# Fitting a Minibinder to L-Rhamnose Mutarotase

The surface this binder covers on L-rhamnose mutarotase from *Mangrovimonas* is mostly helical, with adjoining loops. It mixes leucines and aromatic side chains with acidic and basic ones.

Target sequence: MTYCFTLDLQPDPELIAEYEHWHSPQKIKPEIVAGLRNIGIEDMQIFRWNTRMCMVVTVPDGFNWEAQMAKLAEMPGQREWELLMDAYQQRLTNGEDKWLEMTPIFKLTDC

The starting binder, 69 residues long: MSLQERLEALEEIVKELKREEPDPIADAILEFISFMKKRKNPEILERFIRTIIQLIEELREKMRRRRAQ

Predicted structure:
């Protein structure tokens, strides 16, 4: 199952470059990657255009998002990582979730 | 105290904590501070100073938990 989420970045080119730096293979913290894999995420890619991001996530069928994200939040290094990432990000709503799920509107394989 | 002086003071606190007990979080905070010292926009600097203070508090709490074990 593939899902897409959106989140914005602060509109500052240097902050955007730093955000991307933190996510580079050379810089990404091994604890963050380990956490994502431990909760059963099969793949995750983040794309950016200007300040707008799209995160495409692949998970097994029947993946329990609420339970697995709650588990991830308690894993080593995750709280500190989220706090650091929050400095670069721009929330789209006042709700609890930063990453907002996008509604799928077309899937070629359904045709 | 200027925003730059506040950054330098926070940097020294993190360096002291790192000397007491090395931690990858301390290294990440120092890299973040190094980048922020080049910023000129006061609203951005104020936001990041609050983030740095929160990260320092998280680091201290982590160190306290380790010592309590």
């Amino acid at each position: 199952m593939t899902y897409c989420f959106t989140l914005d970045l602060q509109p500052d080119p240097e902050l955007i470059a730093e955000y991307e730096h933190w996510h580079s293979p050379q810089k990404i913290k091994p604890e963050i990657v380990a956490g994502l894999r431990n909760i059963g995420i099969e793949d995750m890619q983040i794309f950016r255009w200007n300040t707008r991001m799209c995160m495409v996530v692949t998970v097994p069928d029947g993946f329990n998002w609420e339970a697995q994200m709650a588990k991830l939040a308690e894993m080593p290094g995750q709280r500190e990582w989220e706090l650091l990432m929050d400095a670069y990000q721009q929330r789209l709503t006042n709700g609890e979730d930063k990453w907002l799920e996008m509604t799928p509107i077309f899937k070629l394989t359904d045709c | 105290m200027s925003l730059q002086e506040r950054l330098e003071a926070l940097e020294e606190i993190v360096k002291e904590l790192k000397r007491e007990e090395p931690d990858p979080i301390a290294d990440a905070i120092l890299e973040f501070i190094s980048f922020m010292k080049k910023r000129k926009n006061p609203e951005i600097l104020e936001r990041f100073i609050r983030t740095i203070i929160q990260l320092i508090e998280e680091l201290r709490e982590k160190m306290r938990r380790r010592r309590a074990q």

Each candidate is made from the best design so far, called the reference, and compared with it. All structures and binding effects here are computed, and none is measured.

## 1. Position 55

The first candidate has isoleucine in place of Leu55, which lies in the binder's third helix against target Glu80 and Leu83. Predicted affinity matches the reference, so leucine stays. Isoleucine keeps those neighbors and also reaches target Leu84, suggesting that either aliphatic shape fits.

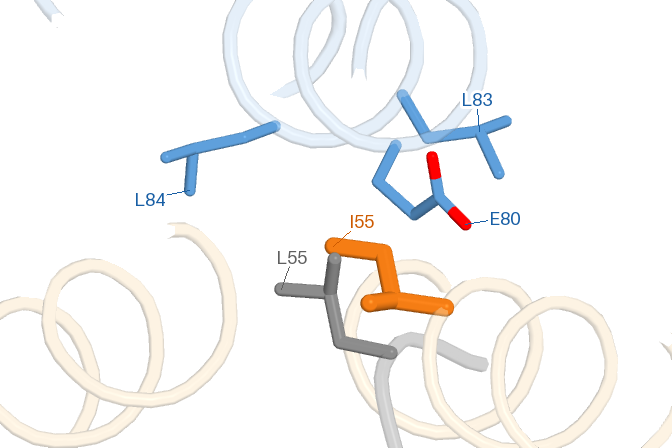
Isoleucine (orange) in place of Leu55 (gray), with target Glu80, Leu83 and Leu84 in blue. Only one of the repeated predictions is pictured each time, with dashes for its possible hydrogen bonds; the text counts only contacts that most of the models share.

## 2. Position 58

Aspartate goes in place of Glu58, a third-helix residue that forms a salt bridge with target Arg79 but lies near the like-charged Glu80. The substitution is neutral for modelled binding and is not kept. The shorter acid preserves both the attraction and the likely repulsion.

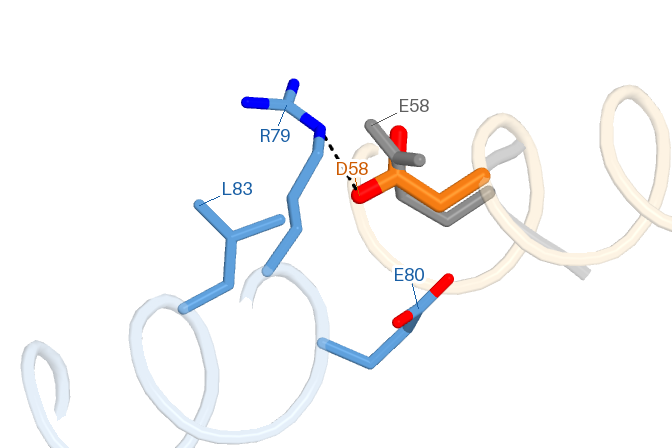
Aspartate in place of Glu58, with target Arg79, Glu80 and Leu83.

## 3. Positions 31 and 58

This candidate has glutamine in place of Glu31 and valine in place of Glu58. From the second helix, Glu31 hydrogen-bonds to target His21, rests on Trp22 and pairs with Lys27. Predicted binding is reduced, and the reference stands. No reliable bound structure emerges, and this candidate alone cannot show which substitution is responsible.

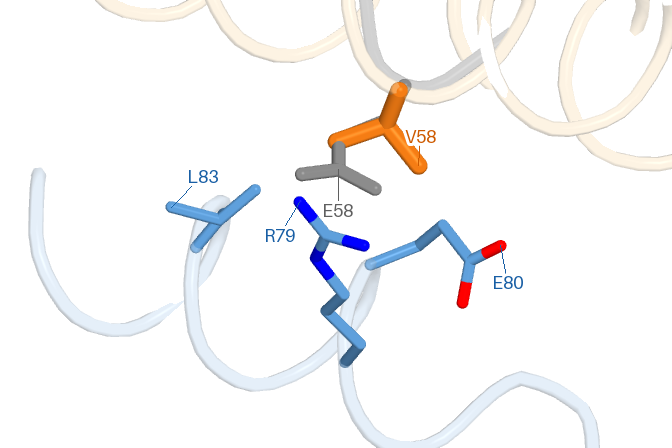
Valine in place of Glu58, with target Arg79, Glu80 and Leu83.

## 4. Positions 31 and 47

Tyrosine in place of Glu31 accompanies valine in place of Arg47, a third-helix residue that hydrogen-bonds to the target backbone at Asp86 and Gln89. Computed affinity falls far below the reference, and both are discarded. The binder cannot be placed with confidence, but chemistry suggests a cause: tyrosine lacks glutamate's charge, and valine's side chain cannot donate hydrogen bonds.

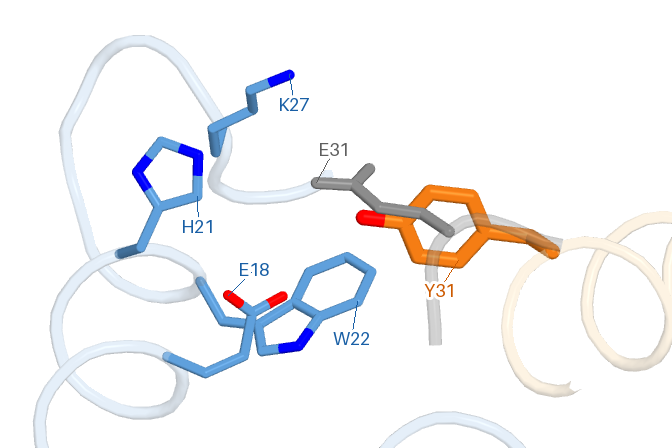
Tyrosine in place of Glu31, with target Glu18, His21, Trp22 and Lys27.

## 5. Position 58

Valine in place of Glu58, the partner of target Arg79, now appears alone. The change is predicted to be neutral and is not adopted. Valine touches target Arg79 and Glu80, while binder Glu61 takes over the salt bridge and binder Gln54 leaves target Leu83. By inference, glutamine at position 31 is the likelier liability in candidate 3.

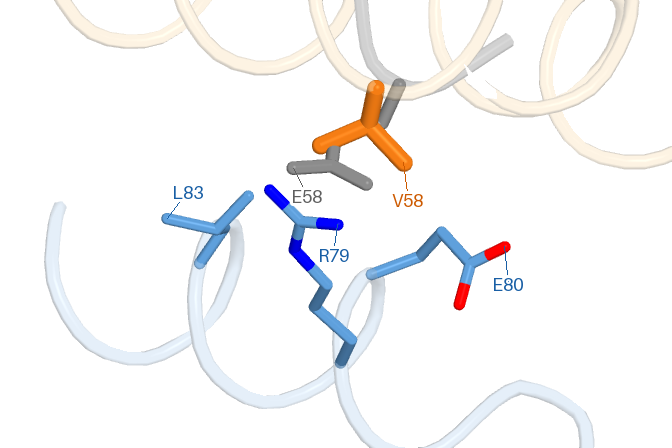
Valine in place of Glu58, with target Arg79, Glu80 and Leu83.

## 6. Positions 47 and 58

Threonine goes in place of Arg47, which bonds to the target backbone, and tyrosine in place of Glu58, beside target Arg79. Modelled binding is greatly reduced, and neither is kept. Without a dependable structure, contacts cannot explain the loss.

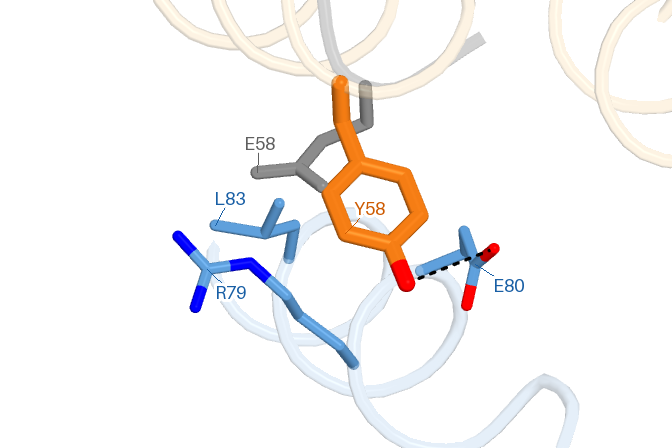
Tyrosine in place of Glu58, with target Arg79, Glu80 and Leu83.

## 7. Position 58

Here tyrosine in place of Glu58 is the only substitution. Predicted affinity decreases, so glutamate stays. The bound arrangement is again uncertain, but the loss is milder than in candidate 6, implying that threonine at position 47 carries a cost of its own.

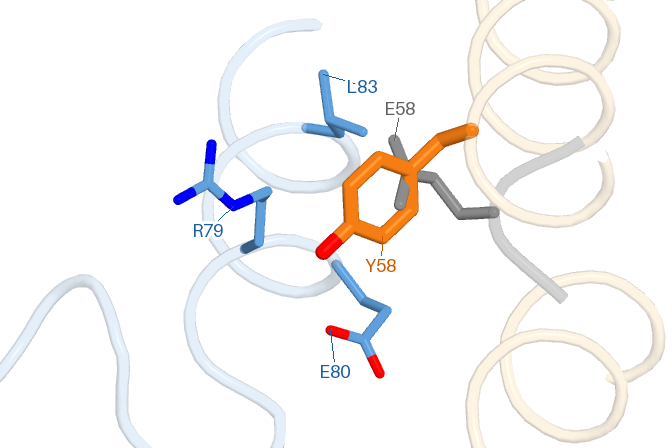
Tyrosine in place of Glu58, with target Arg79, Glu80 and Leu83.

## 8. Position 35

Tyrosine goes in place of Phe35, which extends from the second helix onto target Glu18. The substitution makes little difference to computed binding, and phenylalanine remains. The new ring meets the same glutamate, so its hydroxyl appears to add little.

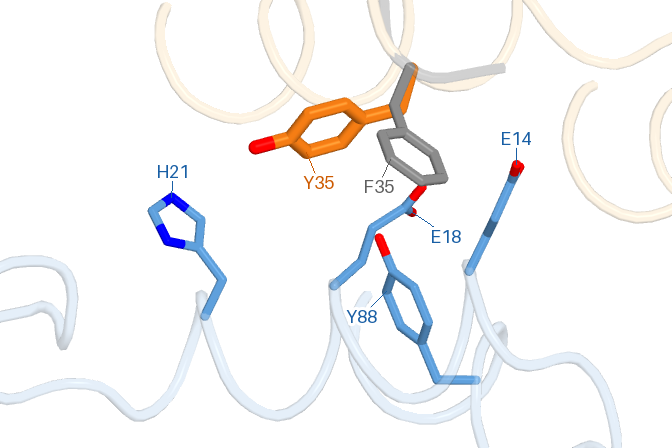
Tyrosine in place of Phe35, with target Glu14, Glu18, His21 and Tyr88.

## 9. Position 28

This candidate has threonine in place of Ala28, a second-helix residue resting on target Trp22. Predicted binding improves, and the candidate becomes the reference. Threonine keeps that contact and also touches and hydrogen-bonds to target Lys29. A small side chain bearing a hydroxyl probably suits this partly polar spot, even though binder Glu31 now lies near the like charge of target Glu18.

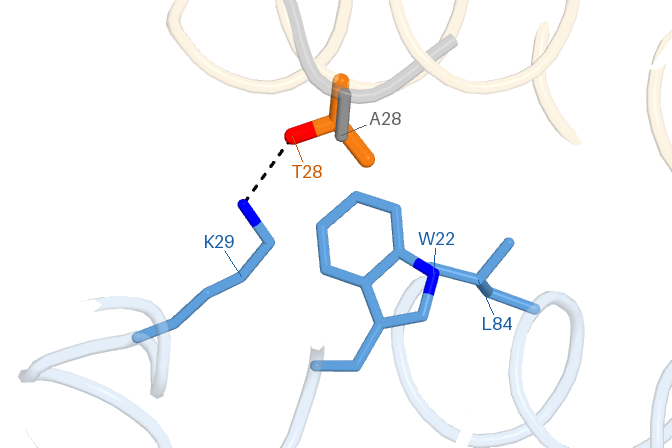
Threonine in place of Ala28, with target Trp22, Lys29 and Leu84.

## 10. Position 58

Phenylalanine goes in place of Glu58, which in this reference touches target Arg79, Glu80 and Leu83. Modelled affinity drops, and the substitution is set aside. The ring meets Arg79 and Glu80 but loses Leu83 and the salt bridge. Since valine is tolerated without a charge and tyrosine is not, aromatic bulk is the likelier problem.

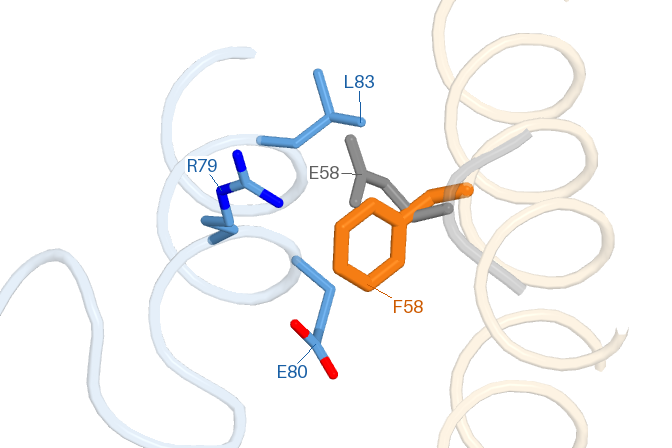
Phenylalanine in place of Glu58, with target Arg79, Glu80 and Leu83.

## 11. Position 58

Leucine in place of Glu58 faces the same target patch. It is a neutral change for predicted binding, leaving the reference as it is. Leucine touches target Arg79, Glu80 and Leu83, and binder Glu61 again pairs with that arginine, plausibly compensating for the missing acid.

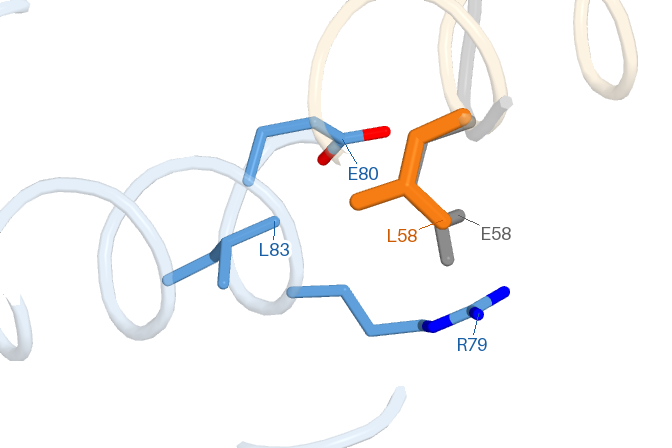
Leucine in place of Glu58, with target Arg79, Glu80 and Leu83.

## 12. Positions 31 and 47

Tryptophan goes in place of Glu31, the partner of target Lys27, and leucine in place of Arg47, now bonded to the target backbone at Asp86, Ala87 and Gln89. Computed binding is sharply reduced, and both are rejected. No trustworthy complex results. As in candidate 4, lost polar interactions are a plausible cause, though the two effects cannot be separated.

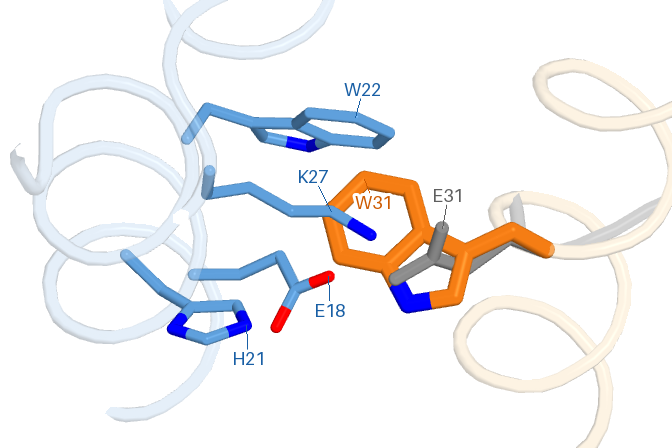
Tryptophan in place of Glu31, overlaid on the reference pose, with target Glu18, His21, Trp22 and Lys27.

## 13. Position 31

This candidate has leucine in place of Glu31, which sits by target Glu18, Trp22 and Lys27. Predicted affinity is lower than the reference, so glutamate is retained. Leucine keeps only the Trp22 contact. The salt bridge to Lys27 seems worth more than relief from repulsion by Glu18.

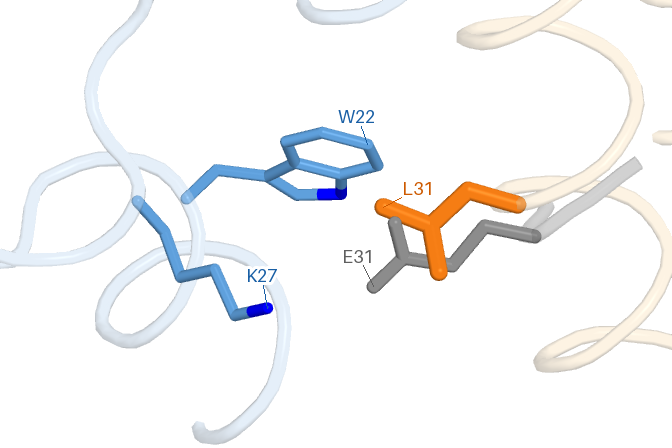
Leucine in place of Glu31, with target Trp22 and Lys27.

## 14. Positions 25 and 58

Leucine in place of Ile25, in the second helix, joins valine in place of Glu58. Both original residues touch target Glu80. The pair improves modelled binding and enters the reference.

Both new residues contact Glu80, and valine also meets target Arg79. Binder Glu61 and Lys62 gain salt bridges to Arg79 and Glu80, respectively. Removing an acid beside Glu80 may help, but valine alone is neutral in an earlier background and Leu25 is untested alone, so the credit belongs to the pair.

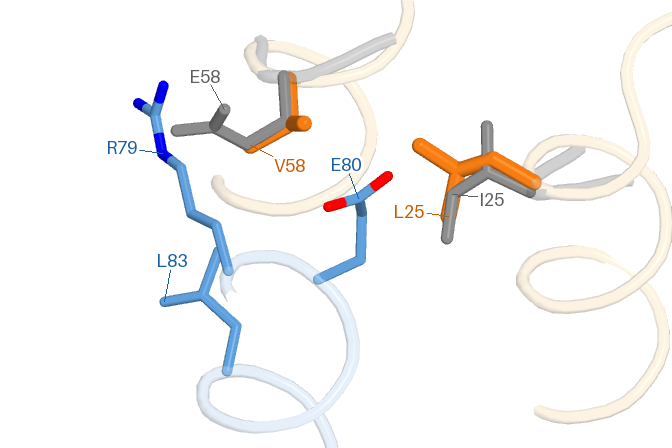
Leucine in place of Ile25 and valine in place of Glu58, with target Arg79, Glu80 and Leu83.

## 15. Position 32

Leucine goes in place of Phe32, a second-helix residue lying against target Leu84, Ala87 and Tyr88. Predicted binding improves greatly, making this the reference. Leucine touches only Leu84, so its own contacts do not explain the gain. However, binder Glu31 regains its hydrogen bond to target His21, and binder Phe35 trades target Leu15 for His21 and Trp22. The smaller side chain may let the helix settle more favorably.

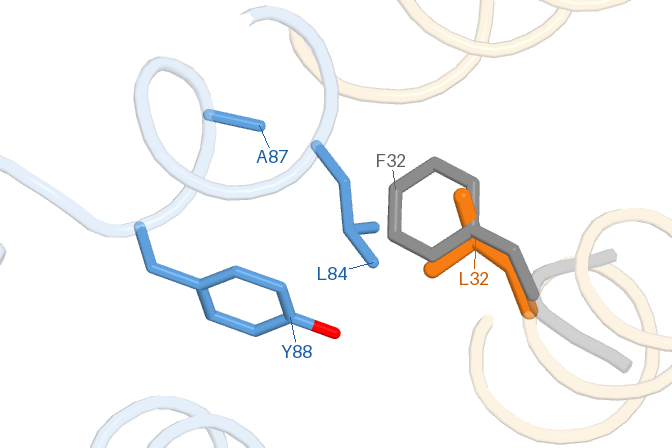
Leucine in place of Phe32, with target Leu84, Ala87 and Tyr88.

## 16. Positions 39 and 44

Lysine in place of Arg39 comes with valine in place of Ile44. From a binder loop, Arg39 forms salt bridges with target Asp12, Glu14 and Glu18 and touches Leu15. Ile44, in the third helix, meets target Asp12 and Leu15. Computed affinity is about level with the reference, which is retained. Lysine pairs with Glu14 and Glu18, and valine keeps Leu15, suggesting that the Asp12 contacts are dispensable.

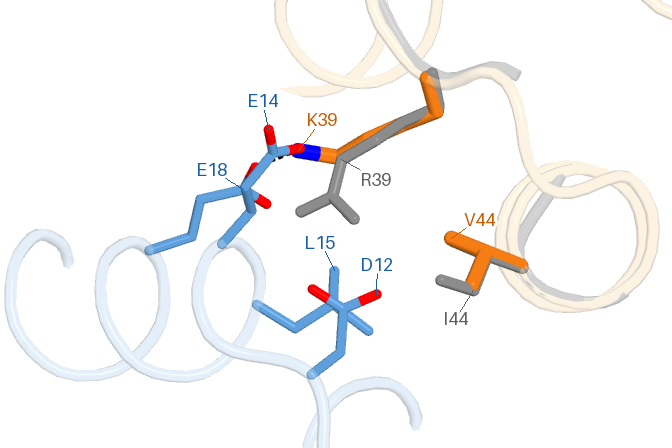
Lysine in place of Arg39 and valine in place of Ile44, with target Asp12, Glu14, Leu15 and Glu18.

## What the target wants from a binder

The best design is candidate 15, carrying Leu25, Thr28, Leu32 and Val58. Its interface is confidently modelled, and its predicted binding is far better than that of the start.

Final sequence: MSLQERLEALEEIVKELKREEPDPLADTILELISFMKKRKNPEILERFIRTIIQLIEVLREKMRRRRAQ

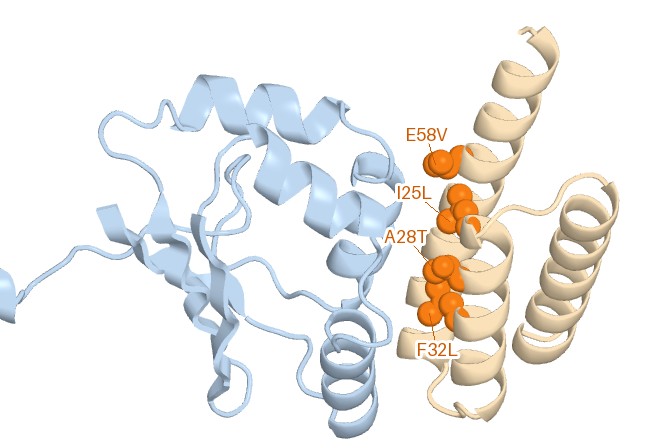
The final complex, with the target pale blue, the binder pale orange and side chains that differ from the start as orange spheres.

On the binder's second helix, the predictions favor threonine at 28 for target Trp22 and Lys29, glutamate at 31 for His21 and Lys27, and leucine over phenylalanine at 32 against Leu84. Either phenylalanine or tyrosine serves at 35. In the following loop, a basic residue at 39 complements the target's acidic patch.

On the third helix, they favor arginine at 47 for the target backbone, although it is only varied alongside other positions. Binder Phe48, never varied, covers target Leu15, Ala87 and Tyr88, and position 55 accepts leucine or isoleucine. Valine at 58 is favored together with leucine at 25, with binder Glu61 and Lys62 supplying the nearby salt bridges. The predictions argue against aromatic rings at 58 and against removing the charge at 31, especially when Arg47 is lost as well.